Designing a minibinder against a bacterial thioredoxin-like protein

The target was a protein from the Terrabacteria group, classed with the thiol-disulfide isomerases and thioredoxins. The binder was a small helical protein of 72 residues.

Target sequence: MPLRMGTPLPELTGATEWINGEVTREQLLGSPVLVHFFAKSCPICHDNMPTVAEWRDRYADLGLKVVAIHMPREQSDTDLEAVRADIEALGIKEPCAIDNLHAIGERFENQLWPAYYVFDAEGVMRGRAGGYAGLRMIEPILKRVLGVEEATV

Starting binder sequence: KSLKYYFKALQELERKGDYSEEAVRIALKAYRFGLKYKDSDDIKEQFYYVMIRRAARRIARKYYGEDYKGLD

Backbone model:
Amino acid sequence: MPLRMGTPLPELTGATEWINGEVTREQLLGSPVLVHFFAKSCPICHDNMPTVAEWRDRYADLGLKVVAIHMPREQSDTDLEAVRADIEALGIKEPCAIDNLHAIGERFENQLWPAYYVFDAEGVMRGRAGGYAGLRMIEPILKRVLGVEEATV
Amino acid sequence: KSLKYYFKALQELERKGDYSEEAVRIALKAYRFGLKYKDSDDIKEQFYYVMIRRAARRIARKYYGEDYKGLD
């Protein structure tokens, strides 16, 4: 069952490994948060990754925290050496959990690749989206929690 | 039958949107088979177990209703 609006940010415990540092739910509270799920075997995830990196960098000054979760969708996605290389190649600079056993992904009830979850500074889920159009669908929600909604001309 | 076989079988059922009584029987059989590997030291076996359990739970919820509590 997909997470419903208003769901608290789940715990980020149980990752196989963290790249670029580990982050806890408690450390994220107080900041707007974008959590994104990907897998090495997911071409759409790779295609969308430059946009995620752009938002991470652009909105850092507004307090945005970004967290990446590599959640295997195929057996080959469990190869740690290959996944670490993929993370580097994708330019993922944010904390990235390698979630080989879906410990984090199951708390999110996540079954999509890619998937995007937006939480406000109180740790309340304000939106989720997935698939090719997921970033386009989540962007207005992200801007609203960041306080950057565009004024109508 | 193997873990990979059941993983692929459940993946195909979900791809087709097959949430029939027969699909649920297959899902429950796959889950019971996967339990043998719940605590495996082999990451590949643990991966397949996790995927099978999660898929079987989704299929069962579609058939029995979203309040179904089995396959935890």

The site had two main parts. One ran from the target's loop at Met71 to Glu74 into helical Gln75 and Thr78. The other stretched from Asn100 to Gln111, offering the hydrophobic Leu101, the ring of His102, and the acidic Glu106 and Glu109. The binder faced both with its third helix.

Everything said here about structures and binding came from computational prediction, with nothing measured. Each trial mutated binder residues in the best design so far and was compared with that design.

Trial 1 changed Leu28 to Glu, and computed binding went up. This position, in the binder's second helix, had no steady contact with the target in either form. Elsewhere, the binder's Ile43 lost its contact with the target's Leu101. The contacts did not explain the gain, though a charge in place of a hydrophobic group might have acted through the binder's own fold. Glu28 was carried forward.

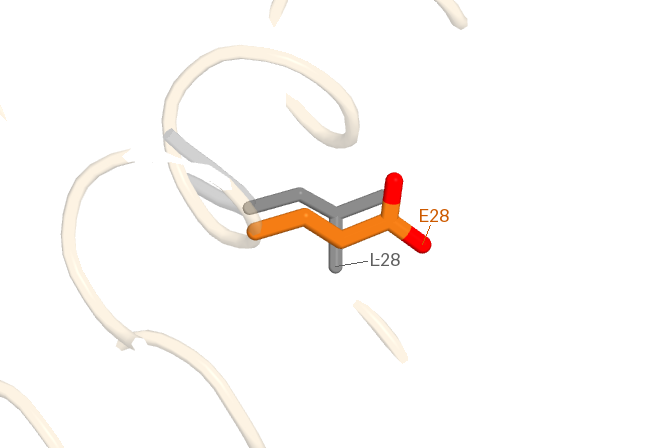
Leu28 to Glu, with the old side chain in gray and the new in orange; target residues, blue in these close-ups, are too distant to appear here. The close-ups each come from a single predicted structure, whose polar contacts are dashed; only those that persist from model to model count as bonds in the text.

Trial 2 replaced Val50 with Ala, and the variant scored far below the best design so far. From the third helix, valine had rested against the target's Leu101 and His102, whereas alanine reached only Leu101. The binder's Met51 also lost touch with the target's Arg73. Valine's two methyl groups probably filled a space that alanine was too short to span.

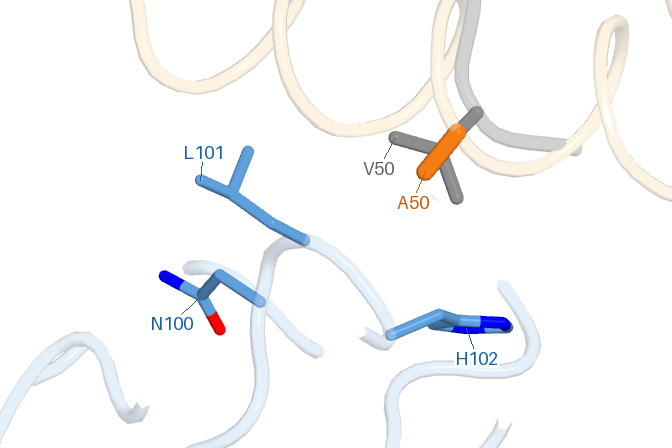
Val50 to Ala, beside the target's Asn100, Leu101 and His102.

Trial 3 combined Ile43 to Thr, Lys44 to Ser and Gln46 to His, and gave a much poorer predicted binder. Isoleucine had lain against the target's Thr78, which the smaller threonine only grazed. Positions 44 and 46 kept their target partners, Gln75 and Leu101 respectively, while the contact from Met51 to Arg73 was lost. Thinner packing at this end of the helix was a plausible cause, but no single mutation could be blamed.

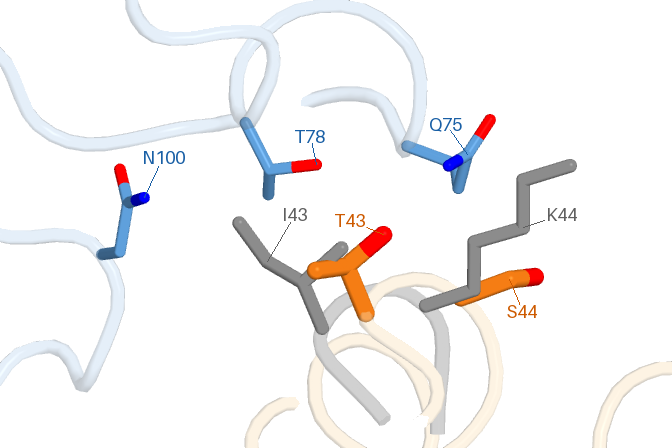
Lys44 to Ser and Ile43 to Thr, near the target's Gln75, Thr78 and Asn100.

Trial 4 made Val50 to Phe, Arg54 to Gln and Arg58 to Tyr, which together were predicted to diminish binding greatly. No reliable complex emerged, so only the old contacts could be read. Besides the packing of Val50, these included hydrogen bonds from Arg54 to the target's His102 and the backbone of Asn110, and from Arg58 to the target's Gln111. Glutamine lacks arginine's reach and charge, and phenylalanine needs much more room than valine. Either could have mattered, as could the change at 58.

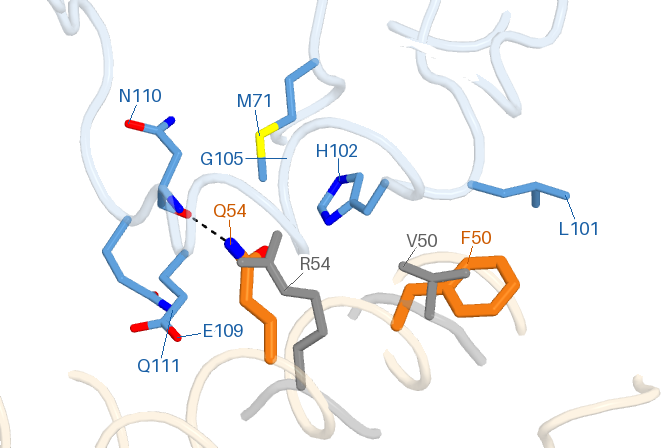
Arg54 to Gln and Val50 to Phe, with target residues including Leu101, His102, Asn110 and Gln111.

In trial 5, Ile43 became Phe, and computed binding went down. The ring kept the contact with the target's Thr78 and also reached its Leu80. However, the binder's Tyr48 came away from Gln75, and Met51 from Arg73. The larger side chain may have gained its new neighbour at the cost of the fit farther along the helix.

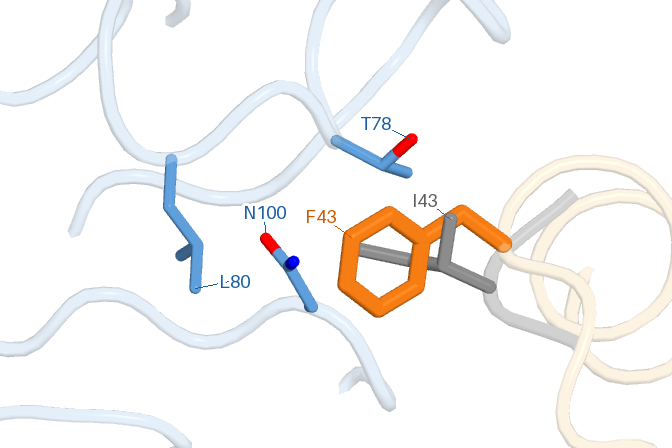
Ile43 to Phe, with the target's Thr78, Leu80 and Asn100.

Trial 6 tested Phe47 to Gln, which scored far below the best design so far. The phenylalanine had nestled against the target's Pro72, Arg73, Glu74, Gln75 and Thr78. With glutamine, the binder could no longer be placed with confidence. A flat, nonpolar ring can cover a proline and the carbon portions of polar residues, and a flexible amide was probably a poor substitute. As the only mutation in this trial, it marked Phe47 as a likely anchor.

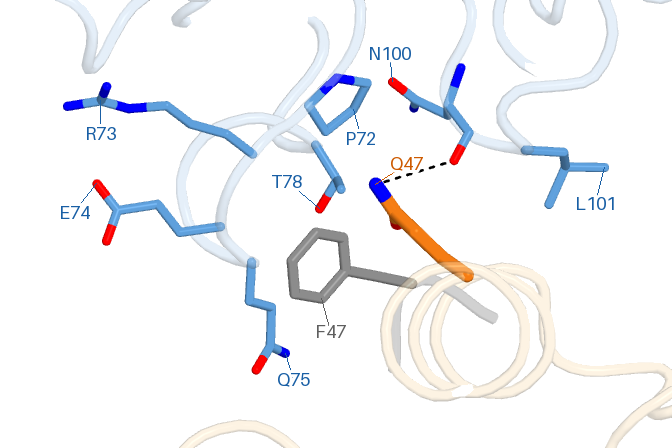
Phe47 to Gln, among target residues including Pro72 through Gln75 and Thr78.

Trial 7 brought together Arg54 to His, Arg61 to Ser and Glu66 to Tyr. Computed binding fell sharply, and the binder's position became uncertain. Arg54 had supplied its hydrogen bonds, Arg61 had formed a salt bridge with the target's Glu109, and Glu66, in a binder loop, had touched the target's Met1. Removing two positive charges opposite an acidic patch may have been costly, although the three effects could not be separated.

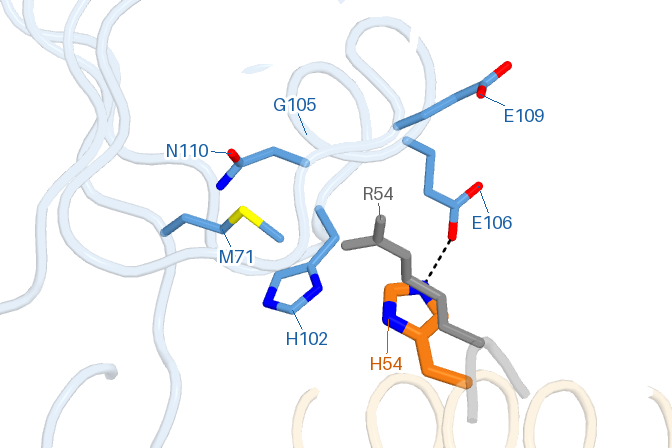
Arg54 to His, with target residues including His102, Glu106, Glu109 and Asn110.

With Ile43 to Met, Phe47 to Arg and Tyr48 to Trp, trial 8 produced a far poorer predicted binder. The original residues had together covered the target from Pro72 to Gln75, along with Thr78, and the variant had no dependable placement. Exchanging the ring at 47 for a charged chain was the natural suspect, given the glutamine result, but the other two mutations may have contributed.

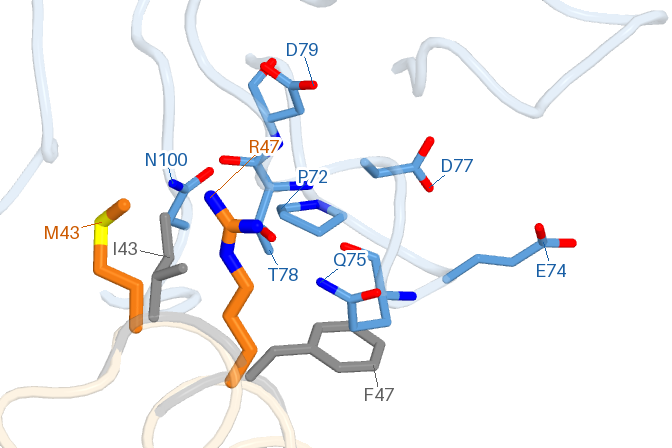
Phe47 to Arg and Ile43 to Met, overlaid on the earlier design's pose near the target's Pro72, Glu74, Gln75 and Thr78.

Trial 9 introduced Lys44 to Tyr, Arg61 to Glu and Glu66 to Met, and computed binding went down steeply. Tyr44 still met the target's Gln75, Met66 still met Met1, and the binder's Tyr48 even gained a hydrogen bond to Gln75. But position 61 lost its salt bridge with the target's Glu109 and merely brushed Met1, while Met51 again left Arg73. Putting an acid near an acidic patch could have hurt, though that mutation was not tested alone.

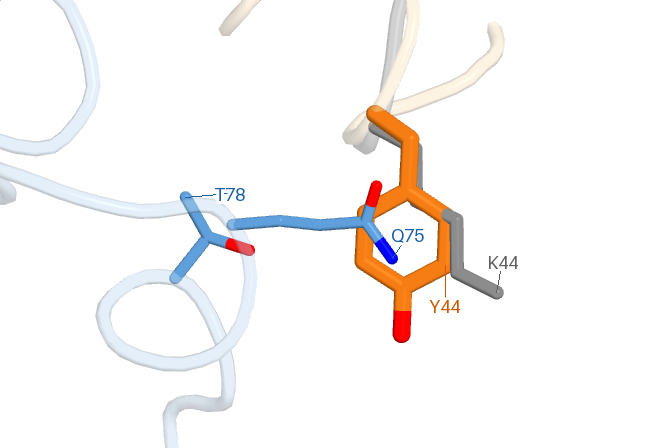
Lys44 to Tyr, beside the target's Gln75 and Thr78.

Trial 10 changed Ala9 to Leu, Gln46 to Arg and Met51 to Val, and the variant scored above the best design so far. Position 9, in the first helix, stayed clear of the target. Arg46 lay against the target's Leu101 as glutamine had, something its long carbon stem would allow. Val51 gave up methionine's contact with Arg73 and only skimmed His102.

Nearby, the binder's Ile43 shifted from Thr78 to Leu101, Phe47 lost Arg73, and Arg54 stopped packing against His102 while keeping the hydrogen bond. The helix may have settled differently, but the contacts offered no clear reason for the gain, and no one mutation could take the credit. Losing the contact from position 51 to Arg73 was evidently not harmful in every setting. All three mutations were carried forward.

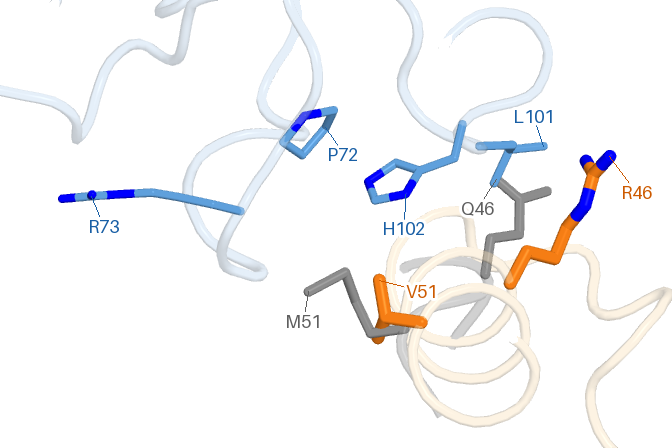
Met51 to Val and Gln46 to Arg, with the target's Pro72, Arg73, Leu101 and His102.

Trial 11 swapped Lys1 for Arg, and computed binding stayed about level. Neither residue engaged the target from the binder's amino terminus, and the positive charge was preserved. The lysine was kept.

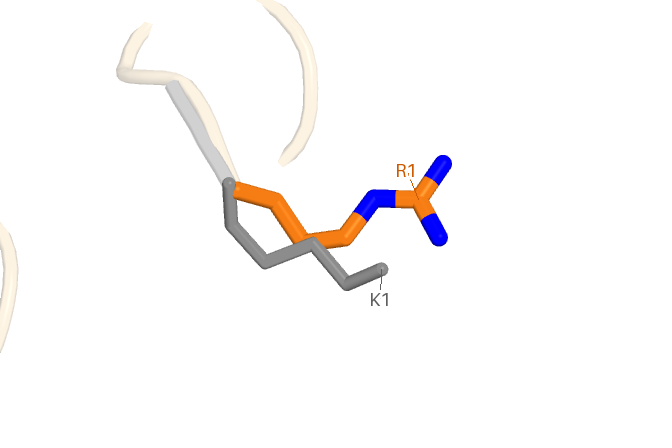
Lys1 to Arg, with no target residue near enough to draw.

In trial 12, Lys4 to Glu scored about the same as the best design so far. This reversed a charge in the first helix, but neither side chain had a steady target partner, which probably explained the tolerance. The mutation was not adopted.

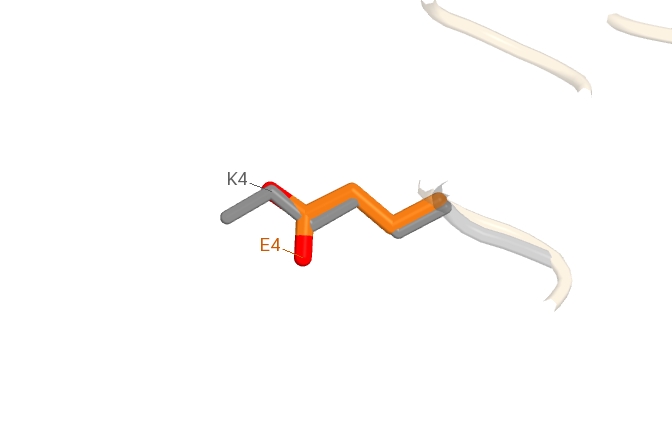
Lys4 to Glu, with no target residue in range.

Trial 13 made Lys16 to Arg, Arg32 to Glu and Tyr63 to Lys, with little effect on predicted binding. These positions, one in each helix, formed no lasting contacts with the target before or after. The best design so far stayed as it was.

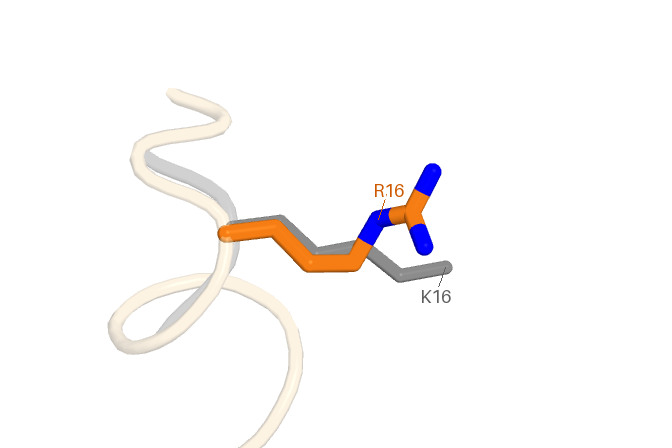
Lys16 to Arg, with no target residue close by.

Trial 14 combined Lys44 to Glu, Val50 to Met and Arg58 to Tyr, and was predicted to diminish binding severely. The old side chains had packed against the target's Gln75, its Leu101 and His102, and its Gln111, respectively. The variant yielded no trustworthy arrangement. Methionine may have fitted poorly in valine's compact space, but the charge reversal at 44 and the ring at 58 were also candidates.

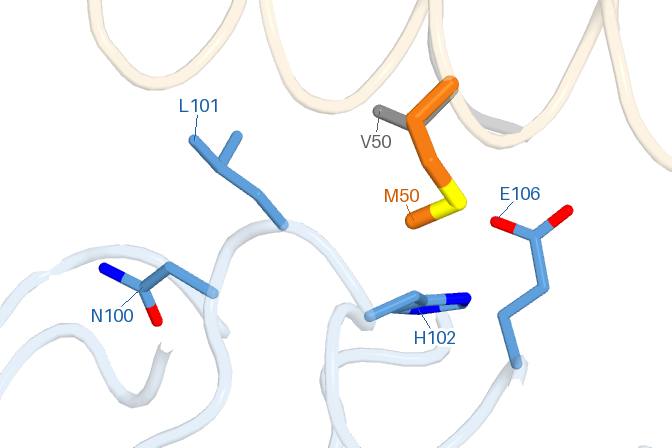
Val50 to Met, overlaid on the earlier design's pose with the target's Asn100, Leu101, His102 and Glu106.

Trial 15 tried Tyr48 to Lys, Arg54 to Leu and Arg57 to Met. The result was a much poorer predicted binder, with an unresolved position on the target. Tyr48 had leaned on the target's Gln75, and Arg57 had formed a salt bridge with its Glu106. Leucine's side chain could not donate the hydrogen bonds of Arg54, nor could methionine pair with an acid. Stripping away this polar network was a likely contributor.

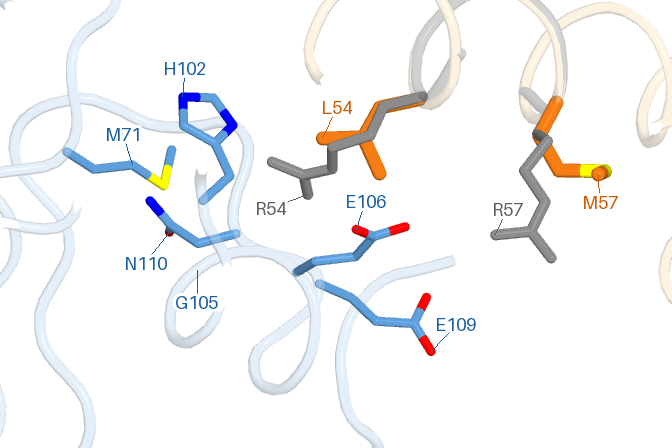
Arg54 to Leu and Arg57 to Met, overlaid on the earlier design's pose near the target's His102, Glu106, Glu109 and Asn110.

For trial 16, Phe47 became Ala, Arg54 became Asn and Arg58 became Lys, and computed binding dropped a long way. No convincing complex was predicted. Alanine offered little to cover the target's Pro72, Glu74, Gln75 and Thr78, and asparagine was probably too short to link His102 with Asn110. With both parts of the site affected, the milder change opposite the target's Gln111 could not be judged.

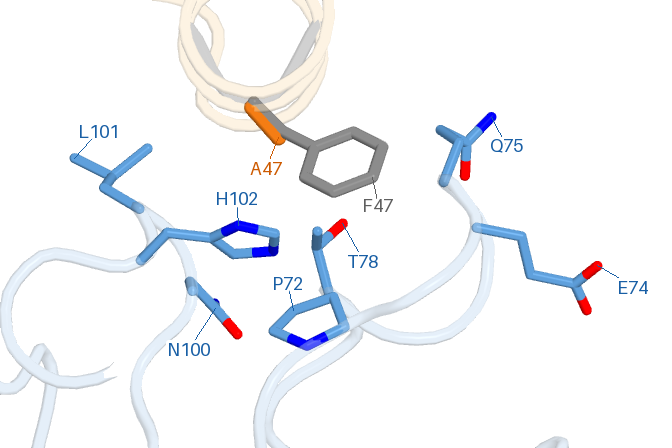
Phe47 to Ala, overlaid on the earlier design's pose with target residues including Pro72, Glu74, Gln75 and Thr78.

Trial 17 changed Tyr49 to Phe and scored roughly level with the best design so far. Although it sat in the third helix, neither ring made steady contact with the target, so the hydroxyl appeared dispensable. The binder's Arg58 gained a hydrogen bond to the target's Gln111 without evident benefit. Tyr49 was retained.

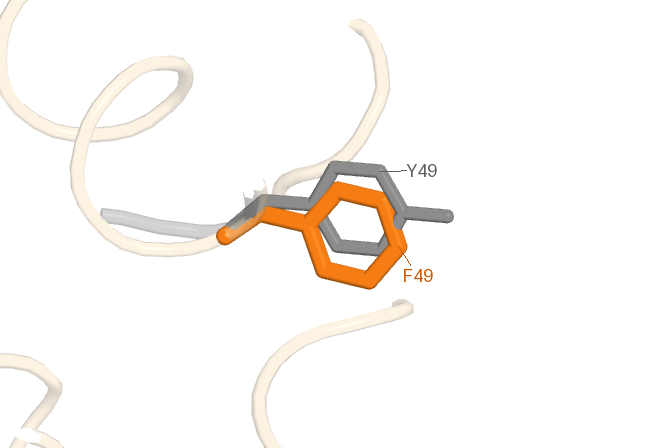
Tyr49 to Phe, with no target residue near enough to show.

Trial 18 joined Ile43 to Phe, Arg46 to Tyr and Val51 to Ala, and the variant scored far below the best design so far. Ile43 had contacted the target's Asn100 and Leu101, Arg46 had also met Leu101, and Val51 had lightly touched His102. The variant could not be reliably positioned. Two new rings might have crowded this area, and Phe43 had already fared worse alone, but each mutation's share was unknown.

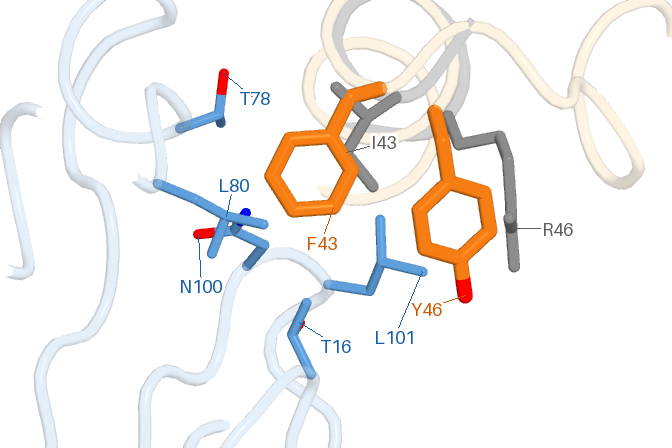
Ile43 to Phe and Arg46 to Tyr, overlaid on the earlier design's pose near the target's Thr78, Leu80, Asn100 and Leu101.

Trial 19 replaced Val50 with Tyr, giving a far poorer predicted binder. Tyrosine kept the contact with the target's Leu101 but lost His102, and firmer packing of the binder's Val51 on His102 did not compensate. Alanine had lost the same contact, and the variants containing Phe50 or Met50 had also fared badly. This suggested a space closely matched to valine's size and shape.

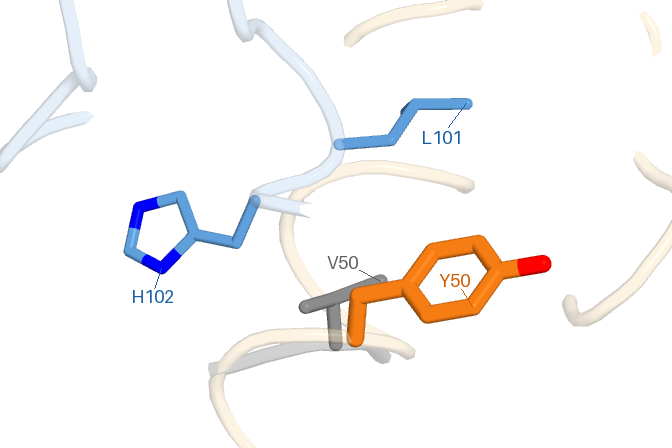
Val50 to Tyr, beside the target's Leu101 and His102.

The best design overall was the one from trial 10, carrying Ala9 to Leu, Leu28 to Glu, Gln46 to Arg and Met51 to Val. It scored far above the starting design, and its interface was predicted with confidence.

Final binder sequence: KSLKYYFKLLQELERKGDYSEEAVRIAEKAYRFGLKYKDSDDIKERFYYVVIRRAARRIARKYYGEDYKGLD

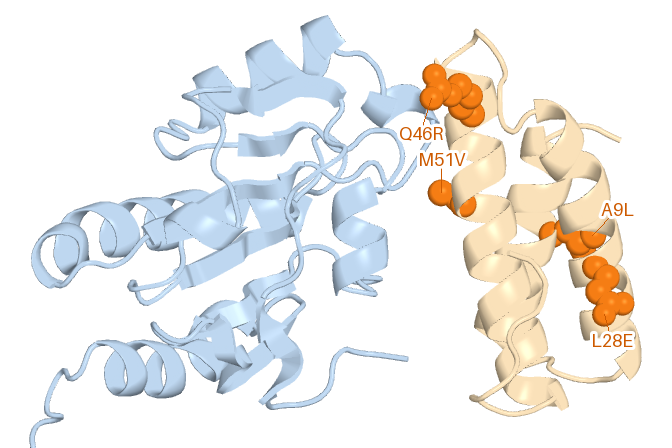
The final complex, with the target in pale blue, the binder in pale orange, and side chains that differ from the start as orange spheres.

For this target, the predictions favored a helix with two well-fitted nonpolar residues: a phenylalanine at binder position 47 against the target's Pro72, Glu74, Gln75 and Thr78, and a compact valine at 50 against its Leu101 and His102. Single mutations supported both. Around them, the preferred design placed Ile43 and Arg46 on the target's Leu101, and Lys44 and Tyr48 on its Gln75.

Farther along, the predictions favored long, positively charged side chains. The binder's Arg54 hydrogen-bonded to the target's His102 and the backbone of Asn110, Arg53 and Arg57 paired with Glu106, and Arg58 met Gln111. The case for these was less direct, since Arg53 was never mutated and the others changed only in combinations.

The changes to avoid, by these predictions, were losing the ring at 47, shrinking or enlarging the side chain at 50, putting phenylalanine at 43, and probably removing the arginines that faced the acidic patch. The gains in computed binding came with those features intact, through mutations beside them or away from the interface.